Nanobody variants against a clostridial phosphoglycolate phosphatase

A phenylalanine at the start of a helix, with a lysine on one side and two acidic residues on the other, marked the site considered here on phosphoglycolate phosphatase from Clostridium. The binder was a nanobody of 116 residues, and each variant was made from the running best and compared with it. The structures and all effects on binding were a prediction model's estimates, presumably reasonable but never measured.

Target sequence: MKNTKCILFDCMETLIDMTELPKFEDYALWAYHGAELEDYWKDFHEFLEEYIYSKDIIEKFIISSKEYDLSEIFKIMAKRKTKDNFLIEYIFKKLMNNYWKNYKDKCYVRSDVSKTLHKLSDKYDLGIVSNFKVKSGVEDLLNSTSIAHYFKNIVVSINVGWRKPNENIYKTALDYFKFKPKEVLFVGDDYINDYVQPRKLGLNSIILDRYNKYKYIKHRISNFYELEYYIK

Starting nanobody: EVQLVESGGGLVQAGGSLRLSCAASGSSVSNILGGWYRQAPGKQRVVVASIYSDGSLYYSNSVKGRFTISRDNAKNTVYLQMNSLKPEDTAVYYCWLYDDDHERYWGQGTQVTVSS

Structure prediction before any mutation:
């Protein structure tokens, strides 16, 4: 990895963490609790079942690795409650705003991540390649955690239309930076998306394996600060 | 790897009972979201009953009062007790769960046929 000029990072669970490990229900709860929409769903369990149903409707029509906007789930849920276009927009926007407020409130950057990014930014061009379903969400998180300025380019699946491991999202980032694939290092916590697929595209990659799930992978680190020493 | 194995389906007369079982491996059934869906011929897959992470339960209106969902954490198994069965309950029944990584898993399905 001595020829590295650019480092591409995954975002969630690589750069940005959550204060609590969420269960699936928590994502629906963050939309529901505090939105003041109790007149449309009699309780959280009705809301959750309709959330699951609406998610299934969208995902039935999604071709492999195609991305969609999380707000589309809330639009379907609202359309099942009313035919009034004004109320539909009001409901899904309230749900989306409440979801995002609660999601963002649980996000933070560890101090070793911030310190390491500062050191790496002096030597390498830094970028982000993230699967994320909230429009402008990654950008908002990076700004609110004061690390946005380290990155020259931020590529998010919701803007590209394709998720990792689809090659188009990686190529979007590579087209911006214009380095040779061998000069680009990909860093993330997902084995397929952040380790295997970048290597198929000719990049180098390192897996961030904080929970020691991938002992036998050749290029792995346990802590983010190790990255500075590993690249040398 | 999470795997779900369903059993207990079959042919039964209207008014009868069946108990479906869904044995999980690779993930614990305690403190997870899971449940049962069914797919009748020519229809889309729809919710029957759910058991939530906190242990609370949900039933669709078509089965409420007749079906009971439960789990046995020691056997790592989710059950669906189906009483007062009707011909309209004829379907393939699928168990499902979300694991701790929020990945959704489905069983292969078990046929329930209720004859008049």
């Amino acid at each position: 990895m001595k020829n590295t000029k650019c480092i591409l990072f995954d975002c969630m669970e690589t750069l940005i963490d959550m204060t609590e490990l969420p269960k699936f229900e928590d994502y629906a709860l963050w939309a529901y609790h505090g939105a003041e929409l109790e007149d449309y769903w009699k309780d959280f369990h009705e809301f959750l079942e309709e959330y699951i149903y609406s998610k299934d409707i969208i995902e039935k029509f999604i071709i492999s690795s195609k991305e969609y906007d999380l707000s589309e789930i809330f639009k379907i849920m609202a359309k099942r409650k009313t035919k009034d276009n004004f109320l539909i927009e009001y409901i899904f926007k309230k749900l989306m705003n409440n979801y995002w407020k609660n999601y963002k409130d649980k996000c933070y950057v560890r101090s070793d991540v911030s310190k390491t990014l500062h050191k790496l930014s002096d030597k390498y061009d830094l970028g982000i390649v993230s699967n994320f379903k909230v429009k402008s969400g990654v950008e908002d998180l990076l700004n609110s955690t004061s690390i946005a300025h380290y990155f020259k380019n931020i590529v998010v699946s919701i803007n590209v239309g394709w998720r990792k491991p689809n090659e188009n999202i990686y190529k979007t980032a590579l087209d911006y930076f214009k380095f040779k694939p061998k000069e680009v290092l990909f860093v993330g916590d997902d084995y397929i998306n952040d380790y295997v697929q970048p290597r198929k595209l000719g990049l180098n990659s390192i897996i961030l394996d904080r929970y020691n799930k991938y002992k036998y992978i050749k290029h792995r680190i346990s802590n983010f600060y190790e990255l500075e020493y590993y690249i040398k | 790897e999470v795997q779900l194995v369903e059993s207990g389906g079959g042919l039964v007369q209207a008014g009868g009972s069946l108990r479906l079982s869904c044995a999980a491996s690779g993930s614990s059934v305690s403190n997870i979201l899971g449940g049962w869906y069914r797919q009748a011929p020519g229809k889309q897959r729809v919710v029957v009953a759910s058991i939530y992470s906190d242990g609370s339960l949900y039933y669709s209106n078509s089965v409420k009062g007749r079906f009971t969902i439960s789990r046995d954490n020691a056997k790592n198994t989710v059950y669906l007790q189906m009483n007062s069965l009707k011909p309209e309950d004829t379907a393939v029944y699928y168990c499902w769960l979300y694991d701790d990584d929020h990945e959704r898993y489905w069983g292969q399905g078990t046929q329930v046929t209720v004859s008049s």

Residues were numbered sequentially along each chain, with no antibody scheme. The model could not place the starting nanobody on the target with any confidence.

1. Replacing serine 50 with asparagine in CDR2 made the nanobody less likely to bind, by the model. Asparagine offered a larger amide in place of a small hydroxyl, but neither version had a reliable placement, so there were no contacts to explain the difference. The starting design remained the running best.

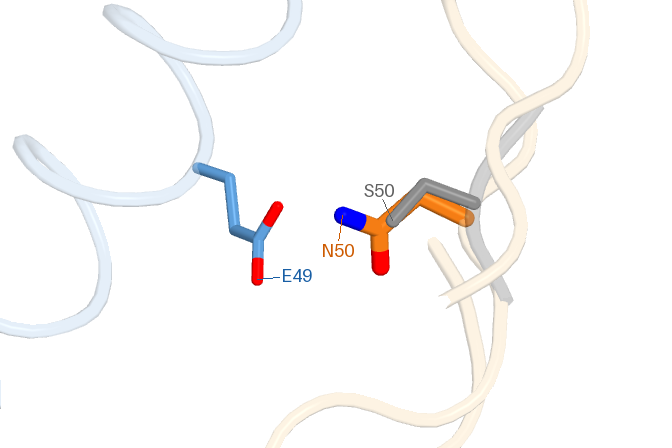
Serine 50 to asparagine with target Glu49, showing the old side chain in gray, the new one in orange and the target in blue. Each close-up shows one of several predicted models, with close polar atoms joined by dashes; the text goes by what most predictions agree on, which may be fewer bonds.

2. With histidine 102 to asparagine in CDR3, the model judged binding far more likely, and this variant became the running best. The nanobody now had a defined position. Its Asn102 lay against target Lys23 and Phe24 and hydrogen bonded to the backbone of target Pro22 and Phe24, where a loop ran into a helix. An amide pairs well with exposed peptide groups, which may have helped to anchor CDR3 in this particular sequence.

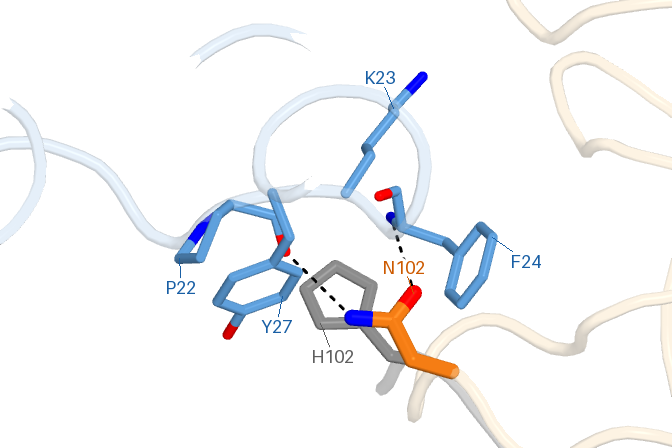
Histidine 102 to asparagine, with target Pro22, Lys23, Phe24 and Tyr27.

3. Leucine 33 to tyrosine, in CDR1, left the design far less likely to bind in the prediction, and it was dropped. Leu33 had rested against target Phe24 and Glu25, whereas the variant had no dependable position. The larger ring may have been hard to accommodate with the surrounding nanobody residues as they then stood, though no reliable contacts were available to confirm this.

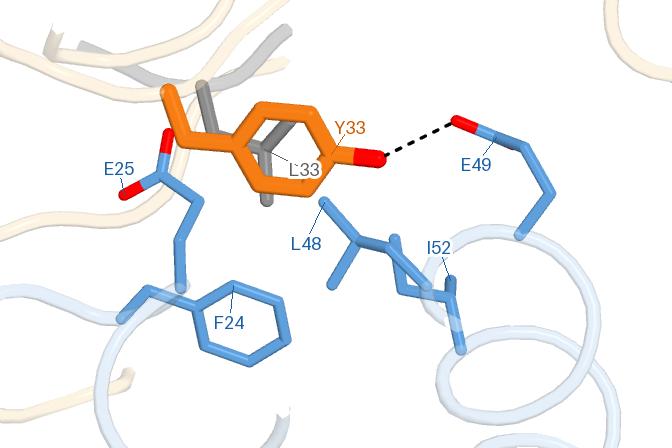
Leucine 33 to tyrosine, with target Phe24, Glu25, Leu48, Glu49 and Ile52.

4. The next variant combined tyrosine 52 to phenylalanine with serine 53 to glycine in CDR2, and the model rated it far less likely to bind. In the running best, Tyr52 leaned on target His45 and Leu48 and hydrogen bonded to target Glu49. Ser53 touched target Lys23 and held target Glu25 through both its backbone and its side chain. Removing both hydroxyls plausibly cost polar contacts that had positioned the loop, but the blame could not be divided between them. The placement became uncertain, and neither replacement was kept.

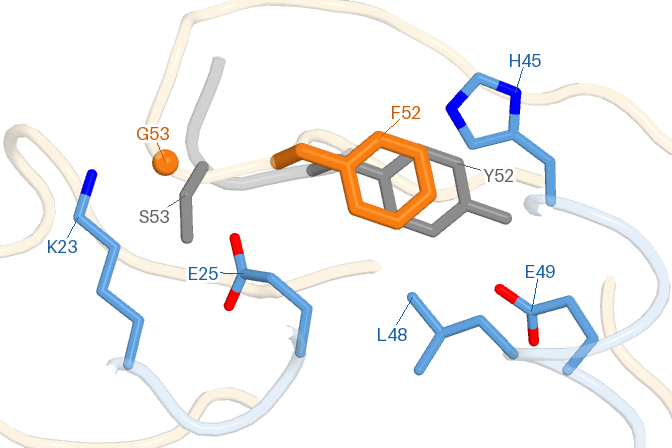
Tyrosine 52 to phenylalanine and serine 53 to glycine, with target Lys23, Glu25, His45, Leu48 and Glu49.

5. Tyrosine 52 to proline, tyrosine 58 to lysine and tyrosine 98 to arginine together made binding far less likely, according to the model. Besides the contacts of Tyr52, the running best had Tyr58 against target Glu49 and, from CDR3, Tyr98 against target Phe24. Without these rings no credible complex emerged, and the variant was discarded. Added positive charge apparently could not make up for the lost aromatic surface even on this acidic site, and proline may also have distorted CDR2.

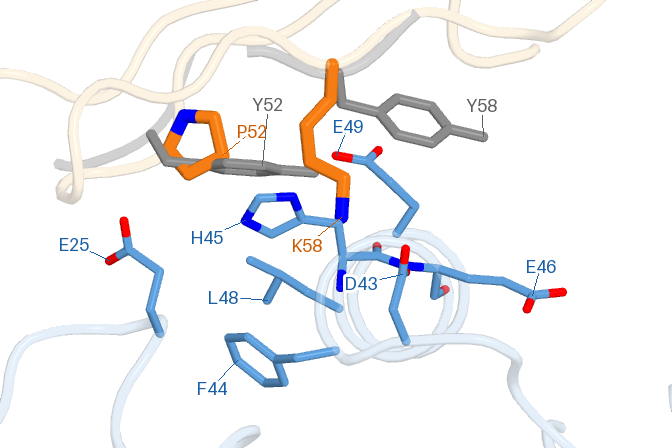
Tyrosine 52 to proline and tyrosine 58 to lysine, laid onto the earlier design's pose, with target residues including Phe44, His45, Leu48 and Glu49.

6. After tyrosine 52 to histidine and serine 53 to arginine, the nanobody was about as likely to bind as before, by the model, so the running best stood. His52 preserved the tyrosine's packing against target His45 and Leu48 and its hydrogen bond to target Glu49. Arg53 lay along target Lys23 and formed a salt bridge with target Glu25, in place of the serine's hydrogen bonds. Elsewhere, nanobody Leu33 reached target Ile52, and nanobody Asp54 and Ser56 met target His45. The pair seemed to do much the same job by other means, and the additional contacts brought no clear gain.

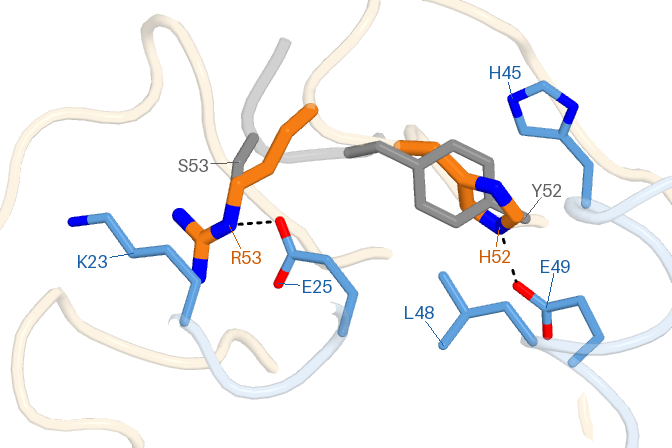
Tyrosine 52 to histidine and serine 53 to arginine, with target Lys23, Glu25, His45, Leu48 and Glu49.

7. Asparagine 102 to serine lowered the predicted likelihood of binding, and the asparagine stayed. Ser102 still touched target Phe24, but it lost the contact with target Lys23 and the hydrogen bonds to the target backbone. Serine was probably too short to reach those peptide groups, which suggested that this position needed length as well as polarity.

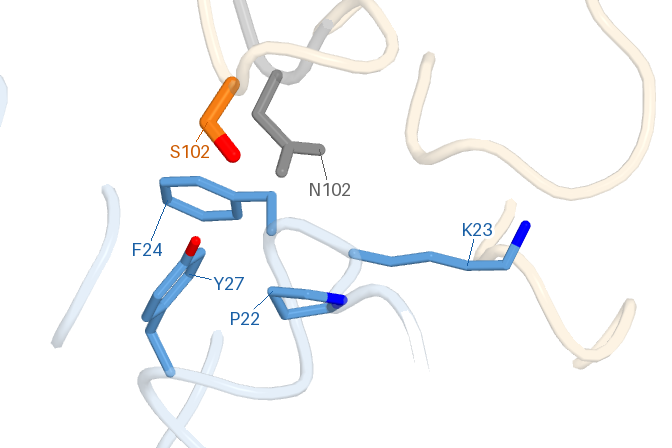
Asparagine 102 to serine, with target Pro22, Lys23, Phe24 and Tyr27.

8. Tyrosine 98 to isoleucine gave a variant that the model considered far less likely to bind. Tyr98 had sat against target Phe24, and this replacement alone was enough to leave the nanobody without a settled position. Since isoleucine is hydrophobic, the likely loss was the reach and flat face of the ring, which a short branched chain could not present to a phenylalanine. Tyr98 was retained.

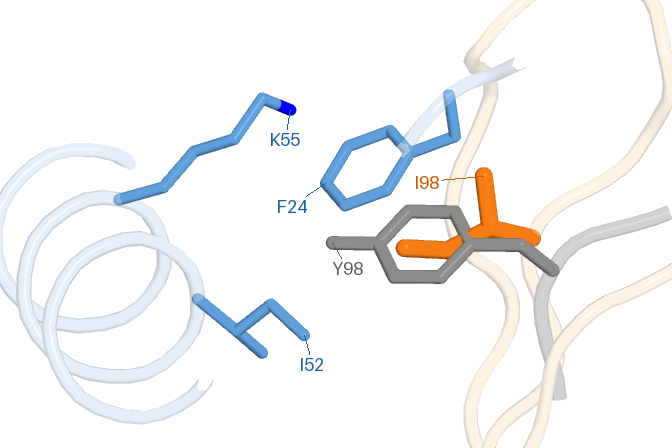
Tyrosine 98 to isoleucine, with target Phe24, Ile52 and Lys55.

9. Glycine 34 to valine in CDR1 came with aspartate 54 to arginine in CDR2, and the result was more likely to bind, by the model. Both were carried forward. Asp54 had made no consistent contact, whereas Arg54 formed salt bridges with target Glu20 and Asp26. A long positive side chain reaching an acidic patch was the most obvious explanation, although Val34, which like the glycine had no lasting contact with the target, could have helped from within the nanobody. The interface also shifted. Nanobody Tyr37 and Val47 met target Glu49 as Ser50 and Tyr52 lost their hydrogen bonds to it, Tyr52 gained contact with target Phe44, and nanobody Gln44 let go of target Tyr53.

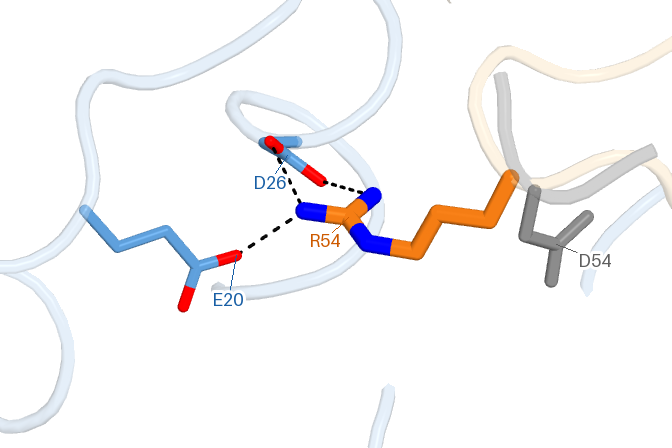
Aspartate 54 to arginine, with the old binder laid onto the new pose beside target Glu20 and Asp26.

10. A variant carrying leucine 33 to histidine, serine 53 to lysine and tyrosine 58 to threonine was predicted to be far less likely to bind, and it was set aside. It put a more polar side chain where Leu33 had met target Phe24 and Glu25, and removed the serine hydroxyl that held the same glutamate. It also shortened Tyr58, which by now lay against target His45 and hydrogen bonded to it. Any of these could have mattered, and with no trustworthy complex their effects could not be traced.

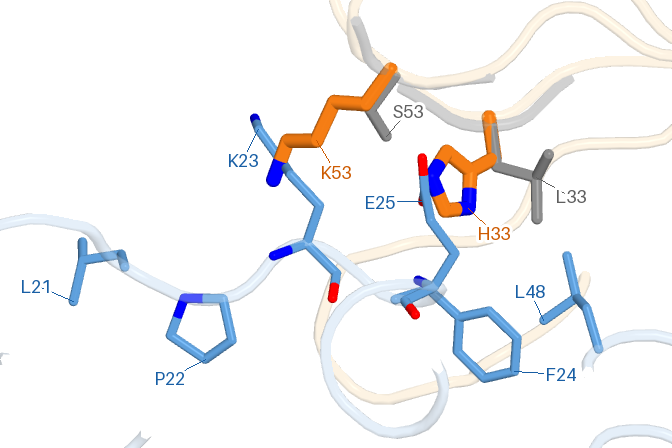
Leucine 33 to histidine and serine 53 to lysine, laid onto the earlier design's pose, with target residues including Lys23, Phe24, Glu25 and Leu48.

11. Pairing leucine 33 to serine with tyrosine 52 to leucine sharply reduced the modelled likelihood of binding, and neither was adopted. In the running best, Leu33 covered part of target Phe24, while Tyr52 rested on target Phe44 and Leu48 and hydrogen bonded to target His45. The variant could not be placed reliably. Both new side chains were smaller, so a reasonable reading was that together they left too little surface against the target's hydrophobic residues.

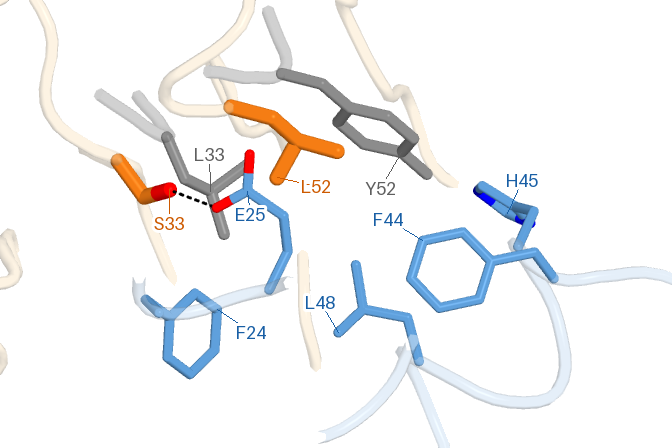
Tyrosine 52 to leucine and leucine 33 to serine, with target Phe24, Glu25, Phe44, His45 and Leu48.

12. Isoleucine 32 to glutamine, leucine 33 to tyrosine and asparagine 102 to histidine were made together, and the model found this variant more likely to bind. It became the running best. Tyr33 kept the leucine's contacts with target Phe24 and Glu25 and extended to target Leu48. His102 hydrogen bonded to the backbone of target Pro22, where the asparagine had most recently held that of Phe24, and nestled against target Lys23, Phe24 and Tyr27. Gln32 only grazed target Lys23, and nanobody Tyr37 lost its hydrogen bond to target Glu49. Both Tyr33 and His102 had fared much worse in earlier sequences, so their value apparently depended on context. Perhaps Val34, Arg54 or Gln32 allowed the rings to settle, but no variant separated these effects.

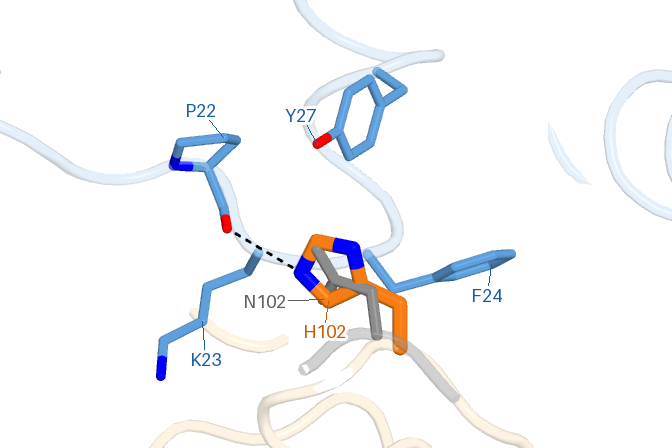
Asparagine 102 to histidine, with target Pro22, Lys23, Phe24 and Tyr27.

13. Serine 53 to glycine, this time alone, made binding less likely in the model. Gly53 kept the backbone hydrogen bond to target Glu25 but lost the side-chain bond and the contact with target Lys23. Nanobody Arg54 picked up contacts with both of those residues, evidently without making up the difference. This pointed to a role for the serine side chain, though glycine's flexibility may also have loosened the loop. Ser53 was kept.

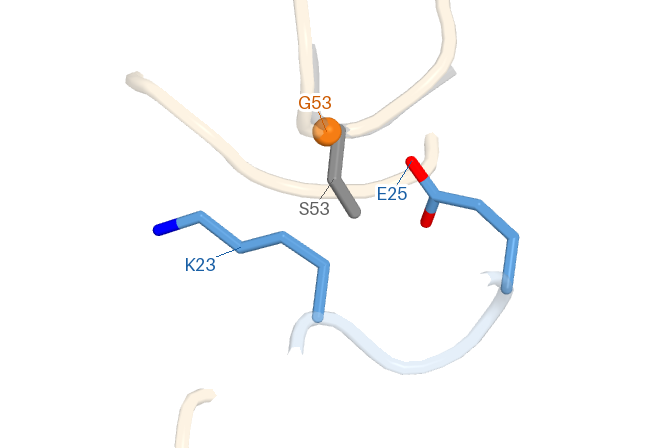
Serine 53 to glycine, with target Lys23 and Glu25.

14. With tyrosine 52 to serine, the nanobody was less likely to bind, by the model, and the running best was unchanged. The tyrosine ring had lain across target Phe44 and Leu48, whereas Ser52 reached neither and merely brushed target Glu25. A hydroxyl alone therefore seemed a poor substitute for a ring that could span the gap to this helix.

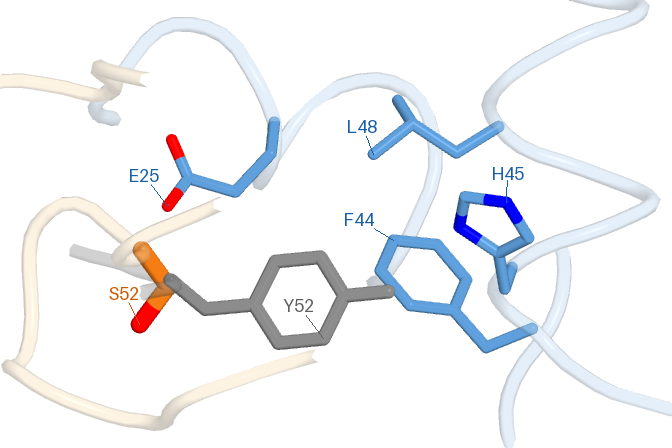
Tyrosine 52 to serine, with target Glu25, Phe44, His45 and Leu48.

The best design overall was variant 12, which had a confidently predicted interface and was far more likely to bind than the start, by the model. It carried isoleucine 32 to glutamine, leucine 33 to tyrosine, glycine 34 to valine and aspartate 54 to arginine. Position 102 had returned to its original histidine.

Final nanobody: EVQLVESGGGLVQAGGSLRLSCAASGSSVSNQYVGWYRQAPGKQRVVVASIYSRGSLYYSNSVKGRFTISRDNAKNTVYLQMNSLKPEDTAVYYCWLYDDDHERYWGQGTQVTVSS

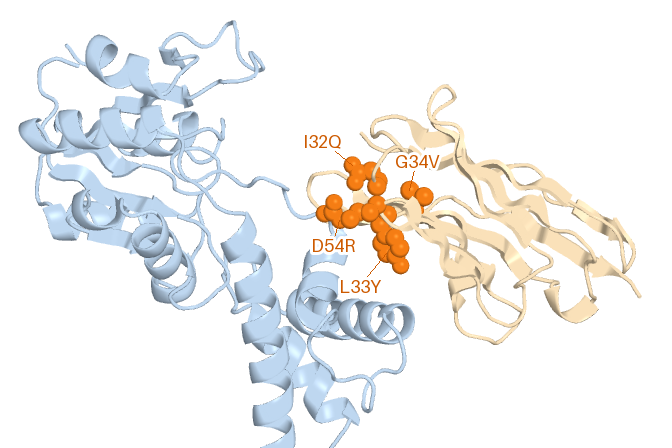
The whole final complex, with the target in pale blue, the nanobody in pale orange and the side chains that differ from the start as orange spheres.

The predictions favored a binder that surrounded target Phe24 with rings, here Tyr33, Tyr98 and His102. Position 102 did best with a polar side chain long enough to reach the target backbone around Pro22 and Phe24. Whether that meant histidine or asparagine, like the choice of tyrosine or leucine at position 33, appeared to depend on the rest of the nanobody. Against the target helix bearing Phe44, His45 and Leu48, the model favored a ring at position 52, supported by nanobody Tyr58 and framework Val47.

On the polar side, the favored design held target Glu25 with Ser53 and met target Glu20 and Asp26 with Arg54. Arginine was also tolerated at position 53 when paired with His52. Nanobody Arg104 formed a salt bridge with target Asp56, and the backbone of nanobody Asn31 bonded to target Lys23, though neither position was varied. The predictions argued against serine at 52 or 102, glycine at 53, isoleucine at 98, and combinations that stripped rings or hydroxyls from several interface positions at once.